The target is a bacterial BrnT family toxin.

Target sequence: MKEIIFEWDENKNQLNKVKHRIDFEEAKTVFYDDDAILFDDPDHSLEEERFLILGITEHDKLCIVSHCYRGEDNIIRIISARKATKNETKTYIRFAGGGRL

Starting minibinder sequence: SFEEEAEEIVRAAERRAGRPIEPAGPAEDGPGLILQAAQRDPEAAEALLEVVEEHLRREPGSPRLQRARAILRAARVLVLLREARRAR

Computed backbone of the complex, before any changes:
């Protein structure tokens, strides 16, 4: 298996830090949240498949991270990151921890 | 419709796995059904990929099946990342 590599456009990283107060180094930690939920993103998947992952960062922020896969699916390219909405938060809570009380 | 095809793909994967497959989250369409079935369940992801590859052998140019395969590959990456972290 090839190593998984994260990449991003540094200019977009800086814009995301200003707009959303989340940099992509923090955003990538969502991928290691065992309770994170991956969604497809059909509205933005015209020329390459884009995905959304909903999960908690290492700083305990619940975020949505837009990304795509490159190379032989071993490269994760982060496109943007933002805080989860109220509805996305409800979804995360509902499905995290196997739906317990 | 692809929603019906996706349900059929999941049922075929359940037959291969010999058990029901529990979704990781909500789904609103066929691609979503496949993604939610695969992303927390390595055996399900493998079974789903096998079924999708069988369908692609009959329709290799199908955009919907090619997308389903891309979705399953993305789910596999997530599973692999989690496994690599735990194996330390």
């Amino acid at each position: 298996m090839k190593e998984i590599i994260f990449e991003w456009d540094e200019n977009k990283n800086q814009l995301n830090k200003v707009k959303h107060r989340i940099d992509f180094e923090e955003a990538k930690t969502v991928f290691y949240d065992d309770d994170a939920i991956l969604f497809d993103d059909p509205d933005h998947s015209l020329e390459e498949e884009r995905f959304l992952i909903l999960g908690i960062t290492e700083h305990d922020k619940l975020c949505i991270v837009s990304h795509c896969y490159r190379g032989e699916d071993n490269i994760i390219r982060i496109i943007s990151a933002r805080k989860a909405t109220k509805n996305e938060t409800k979804t995360y809570i509902r499905f995290a921890g196997g739906g317990r009380l | 419709s692809f929603e019906e095809e996706a349900e059929e793909i999941v049922r075929a994967a359940e037959r291969r796995a010999g058990r029901p497959i529990e979704p990781a989250g909500p789904a609103e369409d066929g691609p979503g059904l496949i993604l939610q079935a695969a992303q927390r369940d390595p055996e399900a992801a493998e079974a789903l990929l096998e079924v999708v590859e069988e369908h692609l052998r009959r329709e290799p140019g199908s955009p919907r099946l090619q997308r389903a395969r891309a979705i399953l590959r993305a789910a596999r990456v997530l599973v692999l990342l989690r496994e690599a972290r735990r194996a330390r």

All structures and effects on binding described here are predicted by computation, and none is measured in the laboratory.

## Variant 1: P26D+L81F

The calculation disfavors P26D+L81F relative to the starting design. In a binder loop, P26 rests against target F39, T91 and F95, whereas aspartate finds no lasting partner. On binder helix 4, F81 keeps the leucine's contacts with target I4, F31 and Y32 and also reaches F6 and I76. The loss at the loop may outweigh this gain, although the replacements are not tested separately. Neither is kept.

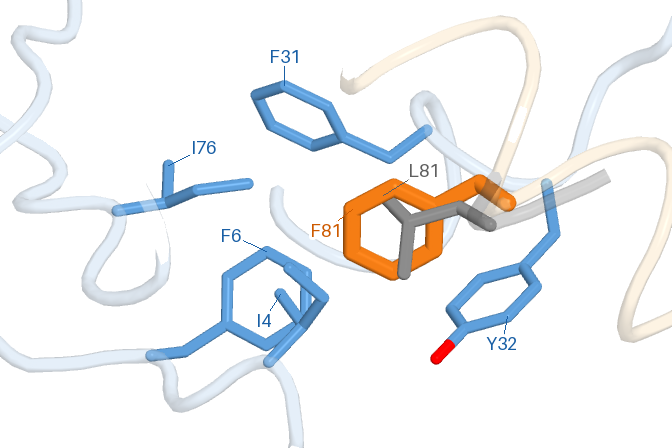
L81F beside target I4, F6, F31, Y32 and I76, with the old side chain in gray, the new one in orange and target residues in blue. Dashes in these pictures mark polar contacts in a single prediction; the text follows the consensus of the predictions, so the two can differ.

## Variant 2: R86K

R86K leaves the prediction essentially unchanged. The arginine, near the end of binder helix 4, forms a salt bridge with target D34, while the shorter lysine keeps the charge but makes no persistent contact. This bridge apparently contributes little, and the starting design is retained.

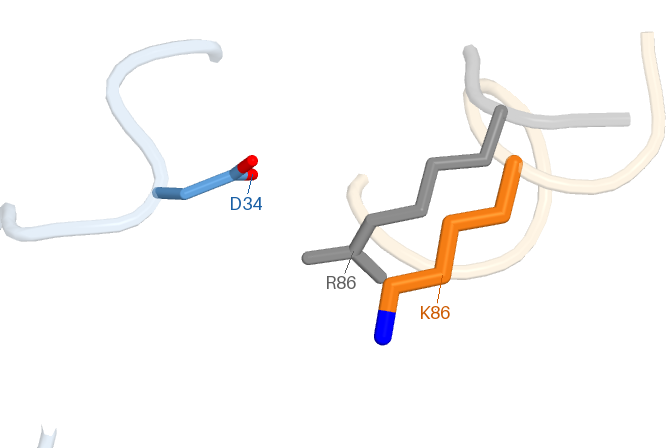
R86K shown with target D34.

## Variant 3: A74Y

A74Y is favored by the calculation. The alanine on binder helix 4 touches only target F51 and Y69. Tyrosine extends to L38, H67 and I76 as well, and forms a hydrogen bond with H67. Its ring probably fills space over the target's strands that a methyl group leaves open, while its hydroxyl suits the polar histidine. This variant becomes the best design so far.

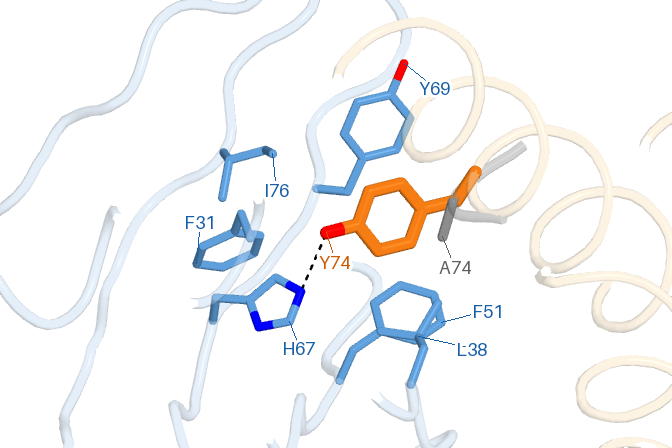
A74Y among target F31, L38, F51, H67, Y69 and I76.

## Variant 4: R82Y

With R82Y, the design is disfavored relative to the best so far. On binder helix 4, R82 donates a hydrogen bond to the backbone of target F31 and lies against Y32; tyrosine exchanges both for a contact with D34. A flexible, positive side chain seems better suited to the backbone carbonyls and acidic residues here. Binder R85 gains a hydrogen bond to the backbone of target Y32, but the variant is still set aside.

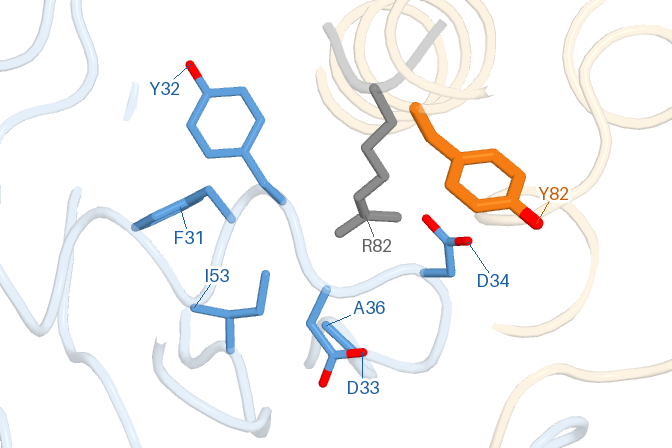
R82Y near target F31, Y32, D33, D34, A36 and I53.

## Variant 5: V77D+L81F

The calculation favors V77D+L81F, both on binder helix 4. Valine 77 makes nonpolar contacts with target I4 and Y69. Aspartate gives up I4, approaches K2 and forms hydrogen bonds with Y69 and N74. Binder F81 adds target F6 to the leucine's contacts with I4 and Y32, plausibly filling this hydrophobic patch more fully.

The gain cannot be assigned to either replacement alone, but it shows that F81, also present in variant 1, can be accommodated. Both are carried forward with Y74.

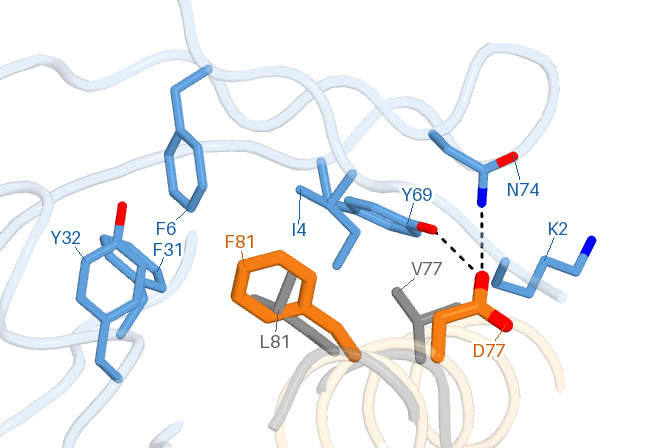
V77D+L81F with target K2, I4, F6, F31, Y32, Y69 and N74.

## Variant 6: Q36I

Q36I is strongly disfavored. The glutamine on binder helix 2 forms a hydrogen bond with the backbone of L38, in a target strand. Isoleucine has no polar group to do this and touches target F95 instead, while binder P26 loses its contacts with target F39, T91 and F95. The glutamine may therefore both satisfy the strand's backbone and help seat the nearby binder loop. It is retained.

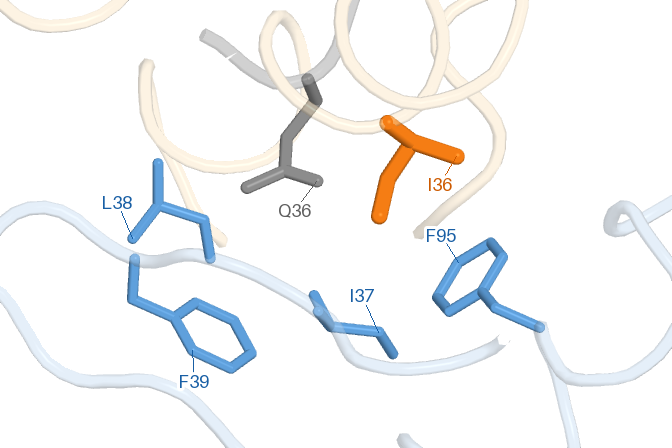
Q36I beside target I37, L38, F39 and F95.

## Variant 7: I71L

The calculation is indifferent to I71L. Either side chain on binder helix 4 lies against target D40 and F51, suggesting that a medium-sized aliphatic residue serves here regardless of where it branches. A new contact between binder A84 and target M1 brings no evident benefit, and I71 stays.

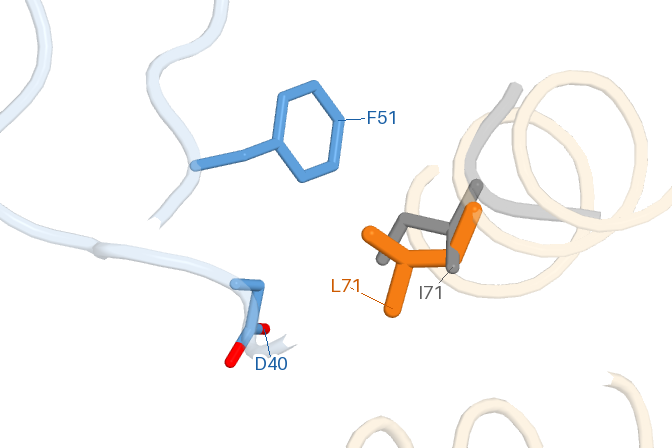
I71L next to target D40 and F51.

## Variant 8: R67H

R67H is neither favored nor disfavored. On binder helix 4, the arginine's salt bridge with target D40 gives way to hydrogen bonds from histidine to D40 and E49. This acidic patch appears to accept a hydrogen bond donor about as well as a full positive charge. The best design so far keeps R67.

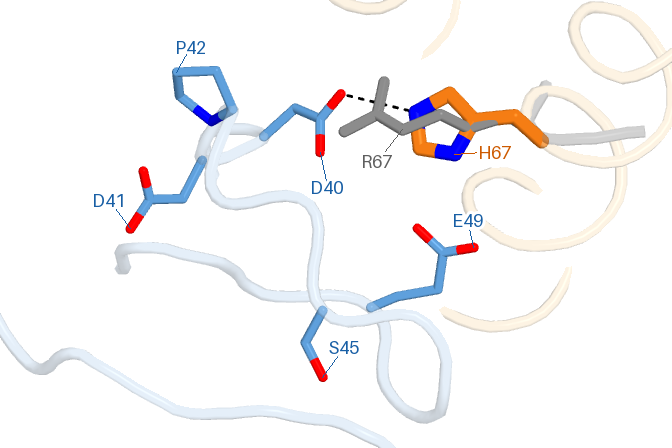
R67H with target D40, D41, P42, S45 and E49.

## Variant 9: P26E+Y74F

The calculation weighs heavily against P26E+Y74F. In the binder loop, glutamate forms a salt bridge with target R94 and still touches F95, but loses the proline's contacts with F39 and T91. On helix 4, phenylalanine preserves the tyrosine's nonpolar contacts but lacks the hydroxyl that bonds to target H67.

Either loss could be responsible. As in variant 1, an acidic residue at binder position 26 accompanies a poorer result, though again with a second replacement. Neither change is adopted.

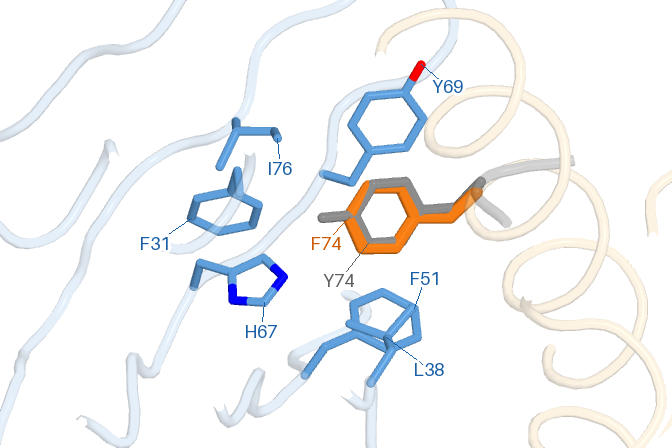
Y74F among target F31, L38, F51, H67, Y69 and I76.

## Variant 10: D77M

D77M makes no appreciable difference to the calculation. Methionine on binder helix 4 gives up the aspartate's hydrogen bonds to target Y69 and N74, touching I4 and Y69 instead, and the contacts of binder F81 and R82 shift. Nonpolar contact can apparently substitute for hydrogen bonding here, so the aspartate's bonds do not look essential. D77 remains in place.

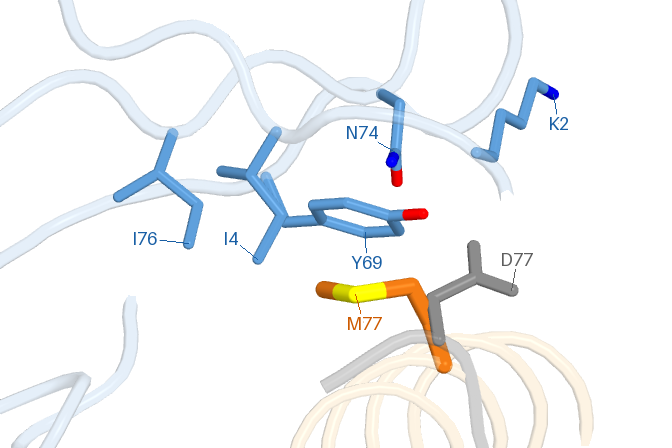
D77M near target K2, I4, Y69, N74 and I76.

## Variant 11: R40K

For R40K, the calculation shows no preference. The arginine, in the loop after binder helix 2, donates hydrogen bonds to the backbone of target D35 and F95. Lysine keeps the bond to D35 and exchanges F95 for A36. Either basic residue seems able to find carbonyl partners here, and R40 is kept.

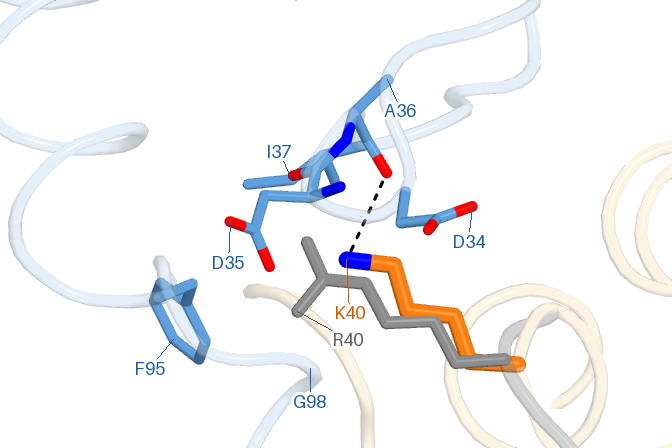
R40K with target D34, D35, A36, I37, F95 and G98.

## Variant 12: R85A

The predicted result holds level with R85A. Arginine and alanine both touch target Y32 from the end of binder helix 4, so the long, charged portion of the side chain probably adds little in this design. The replacement is not carried forward.

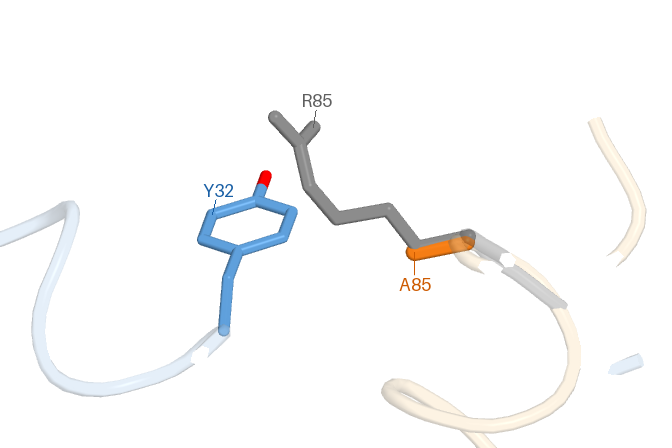
R85A beside target Y32.

## Variant 13: G25A

G25A is favored by the calculation. Glycine in the binder loop only grazes target I37 and F95, whereas alanine settles its methyl group against F95. Alanine also restricts the backbone more than glycine does, which may steady the loop. These effects presumably offset the contacts that binder P26 loses with target F39 and T91. The variant becomes the best design so far.

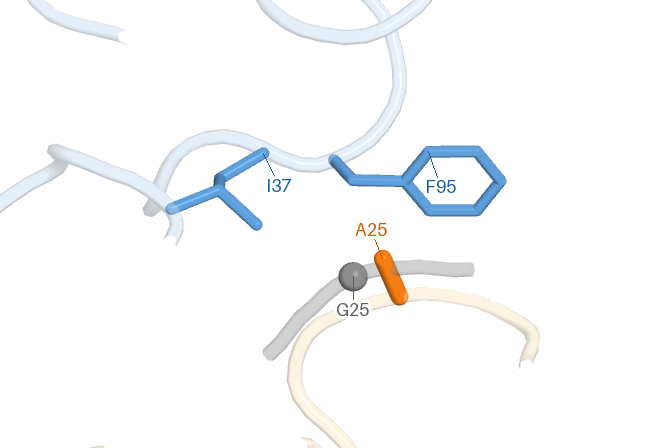
G25A next to target I37 and F95.

## Variant 14: A24P

The calculation strongly disfavors A24P. Both alanine and proline in this binder loop make only marginal contact with target F95. Elsewhere, binder R67 gains a contact with target P42 and binder D77 loses its hydrogen bond to target N74, but these shifts hardly explain so large an effect. Proline may force an unsuitable shape on the loop, and A24 is retained.

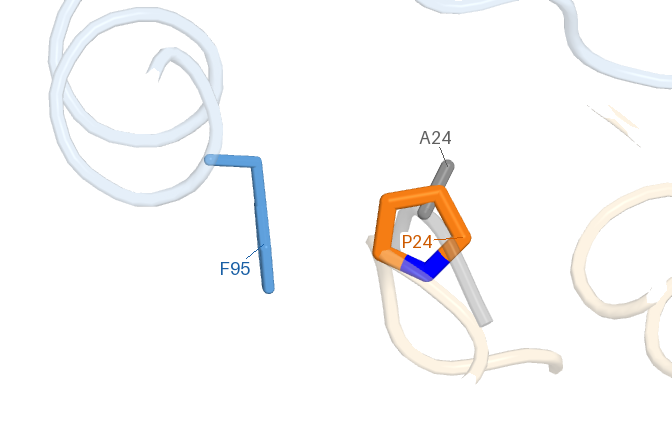
A24P near target F95.

## Variant 15: A6I+Q36I

A6I+Q36I is disfavored by a wide margin. Position 6, on binder helix 1, has no lasting contact with the target as either residue. On helix 2, isoleucine at 36 again forfeits the hydrogen bond to the backbone of target L38, lying against I37 and F95 instead. Variant 6 makes Q36I the likelier cause, while the effect of A6I is unresolved. Both are discarded.

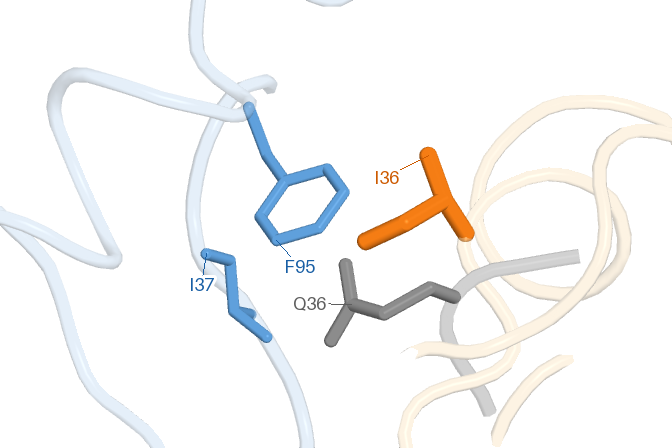
Q36I with target I37 and F95, the old binder being superimposed on the new pose.

## Variant 16: Q36I

Q36I alone, now in the design containing A25, is strongly disfavored as well. Isoleucine touches target I37 in place of the glutamine's hydrogen bond to the L38 backbone, so A6I is not needed to produce a large penalty. The isoleucine's partners differ among the variants that carry it, but this bond is always missing, which points to its loss as the common cause. Q36 stays.

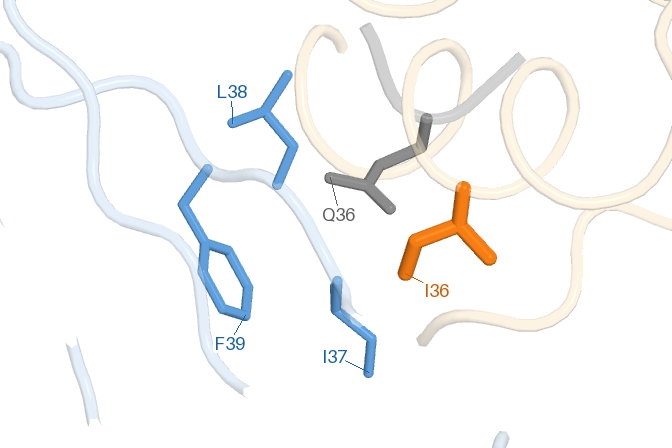
Q36I beside target I37, L38 and F39.

## Variant 17: A24P+P63E

The calculation comes out strongly against A24P+P63E. Binder position 63, at the start of helix 4, has no steady target partner before or after, and position 24 still only brushes target F95. Direct contacts again offer little explanation. Since A24P alone carries a large penalty, it could account for this one, and P63E evidently does not rescue it. Neither is kept.

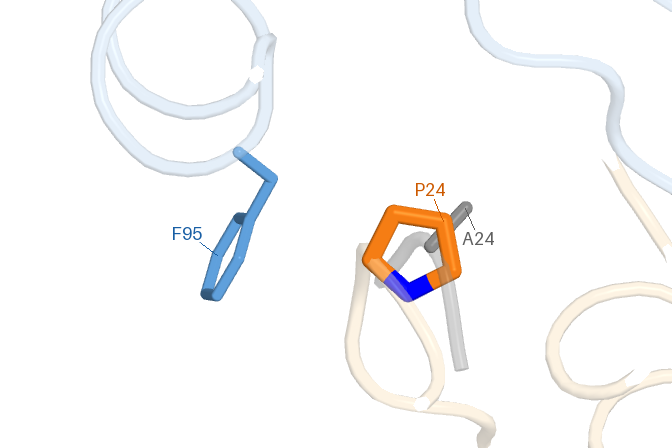
A24P shown with target F95.

## Variant 18: D41E

D41E has a neutral outcome in the calculation. Neither acidic side chain engages the target from this binder loop position, and the replacement preserves the charge while adding only a methylene group. The best design so far is unchanged.

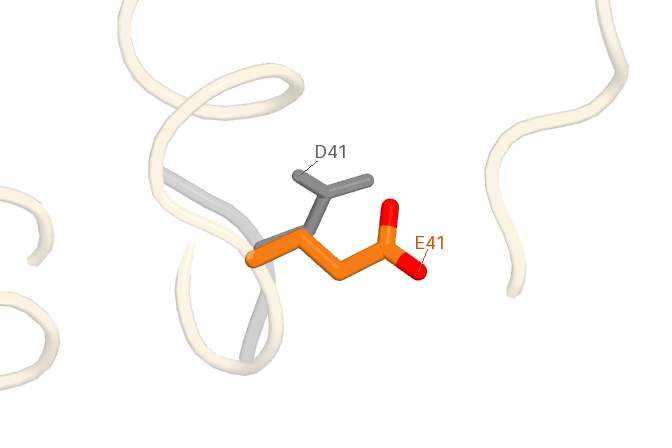
D41E, with no target residue near enough to be drawn.

## Variant 19: Q39I

Q39I is heavily disfavored by the calculation. Like Q36 one turn earlier on binder helix 2, Q39 forms a hydrogen bond with the backbone of target L38. Isoleucine still touches L38 but cannot make that bond, suggesting that hydrophobic contact is a poor substitute along this strand. The replacement is rejected.

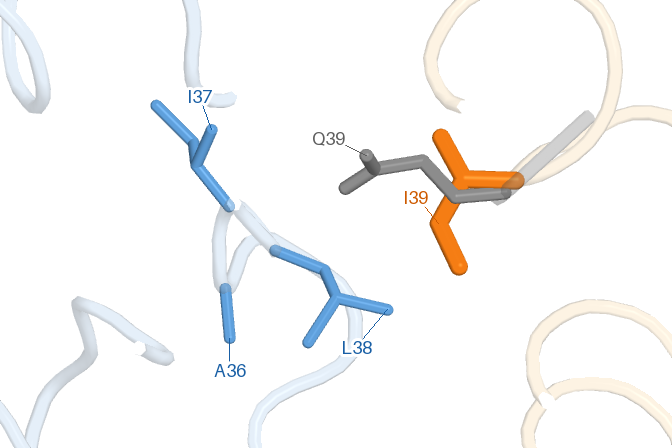
Q39I next to target A36, I37 and L38.

## The final design and the target's preferences

The best design overall is variant 13, which carries G25A+A74Y+V77D+L81F. The calculation favors it strongly over the starting design, and its interface is predicted with confidence.

Final sequence: SFEEEAEEIVRAAERRAGRPIEPAAPAEDGPGLILQAAQRDPEAAEALLEVVEEHLRREPGSPRLQRARAILRYARDLVLFREARRAR

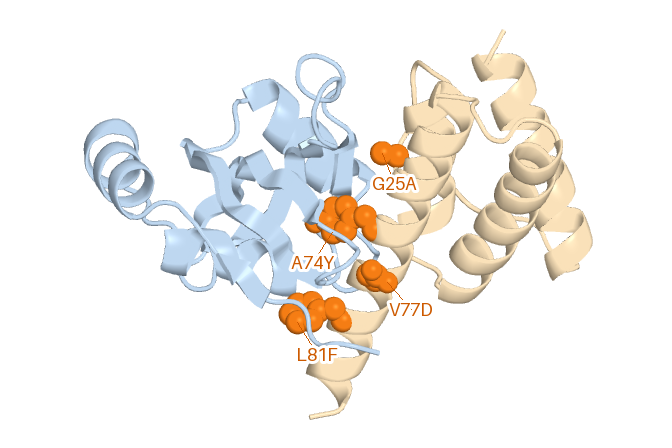
The whole final complex, with the target in pale blue, the binder in pale orange and side chains that differ from the start as orange spheres.

On binder helix 2, the predictions favor glutamines at 36 and 39, whose amides bond to the backbone of target L38. Binder L35 lies alongside, against target L38, F39 and D40, although it is never varied.

On helix 4, they favor tyrosine at 74, covering target L38, F51, Y69 and I76 and bonding to H67. Phenylalanine at 81, against target I4, F6 and Y32, is favored in combination with aspartate at 77, where methionine does about as well. Arginine at 82, which reaches the target backbone around F31, is preferred to tyrosine. In the binder loop facing target F95, the preferred arrangement is A24, A25 and P26.

Other binder positions are more permissive. The calculation accepts isoleucine or leucine at 71, arginine or histidine at 67, and arginine or lysine at 40 and 86, as well as alanine at 85 and glutamate at 41.

The predictions argue most clearly against isoleucine at binder position 36 or 39 and proline at 24, and also against tyrosine at 82. Acidic residues at 26 and removal of the Y74 hydroxyl deserve caution, although they are tested only alongside other replacements. Overall, the predictions favor a binder that fills the target's hydrophobic patches while keeping polar partners for its exposed backbone.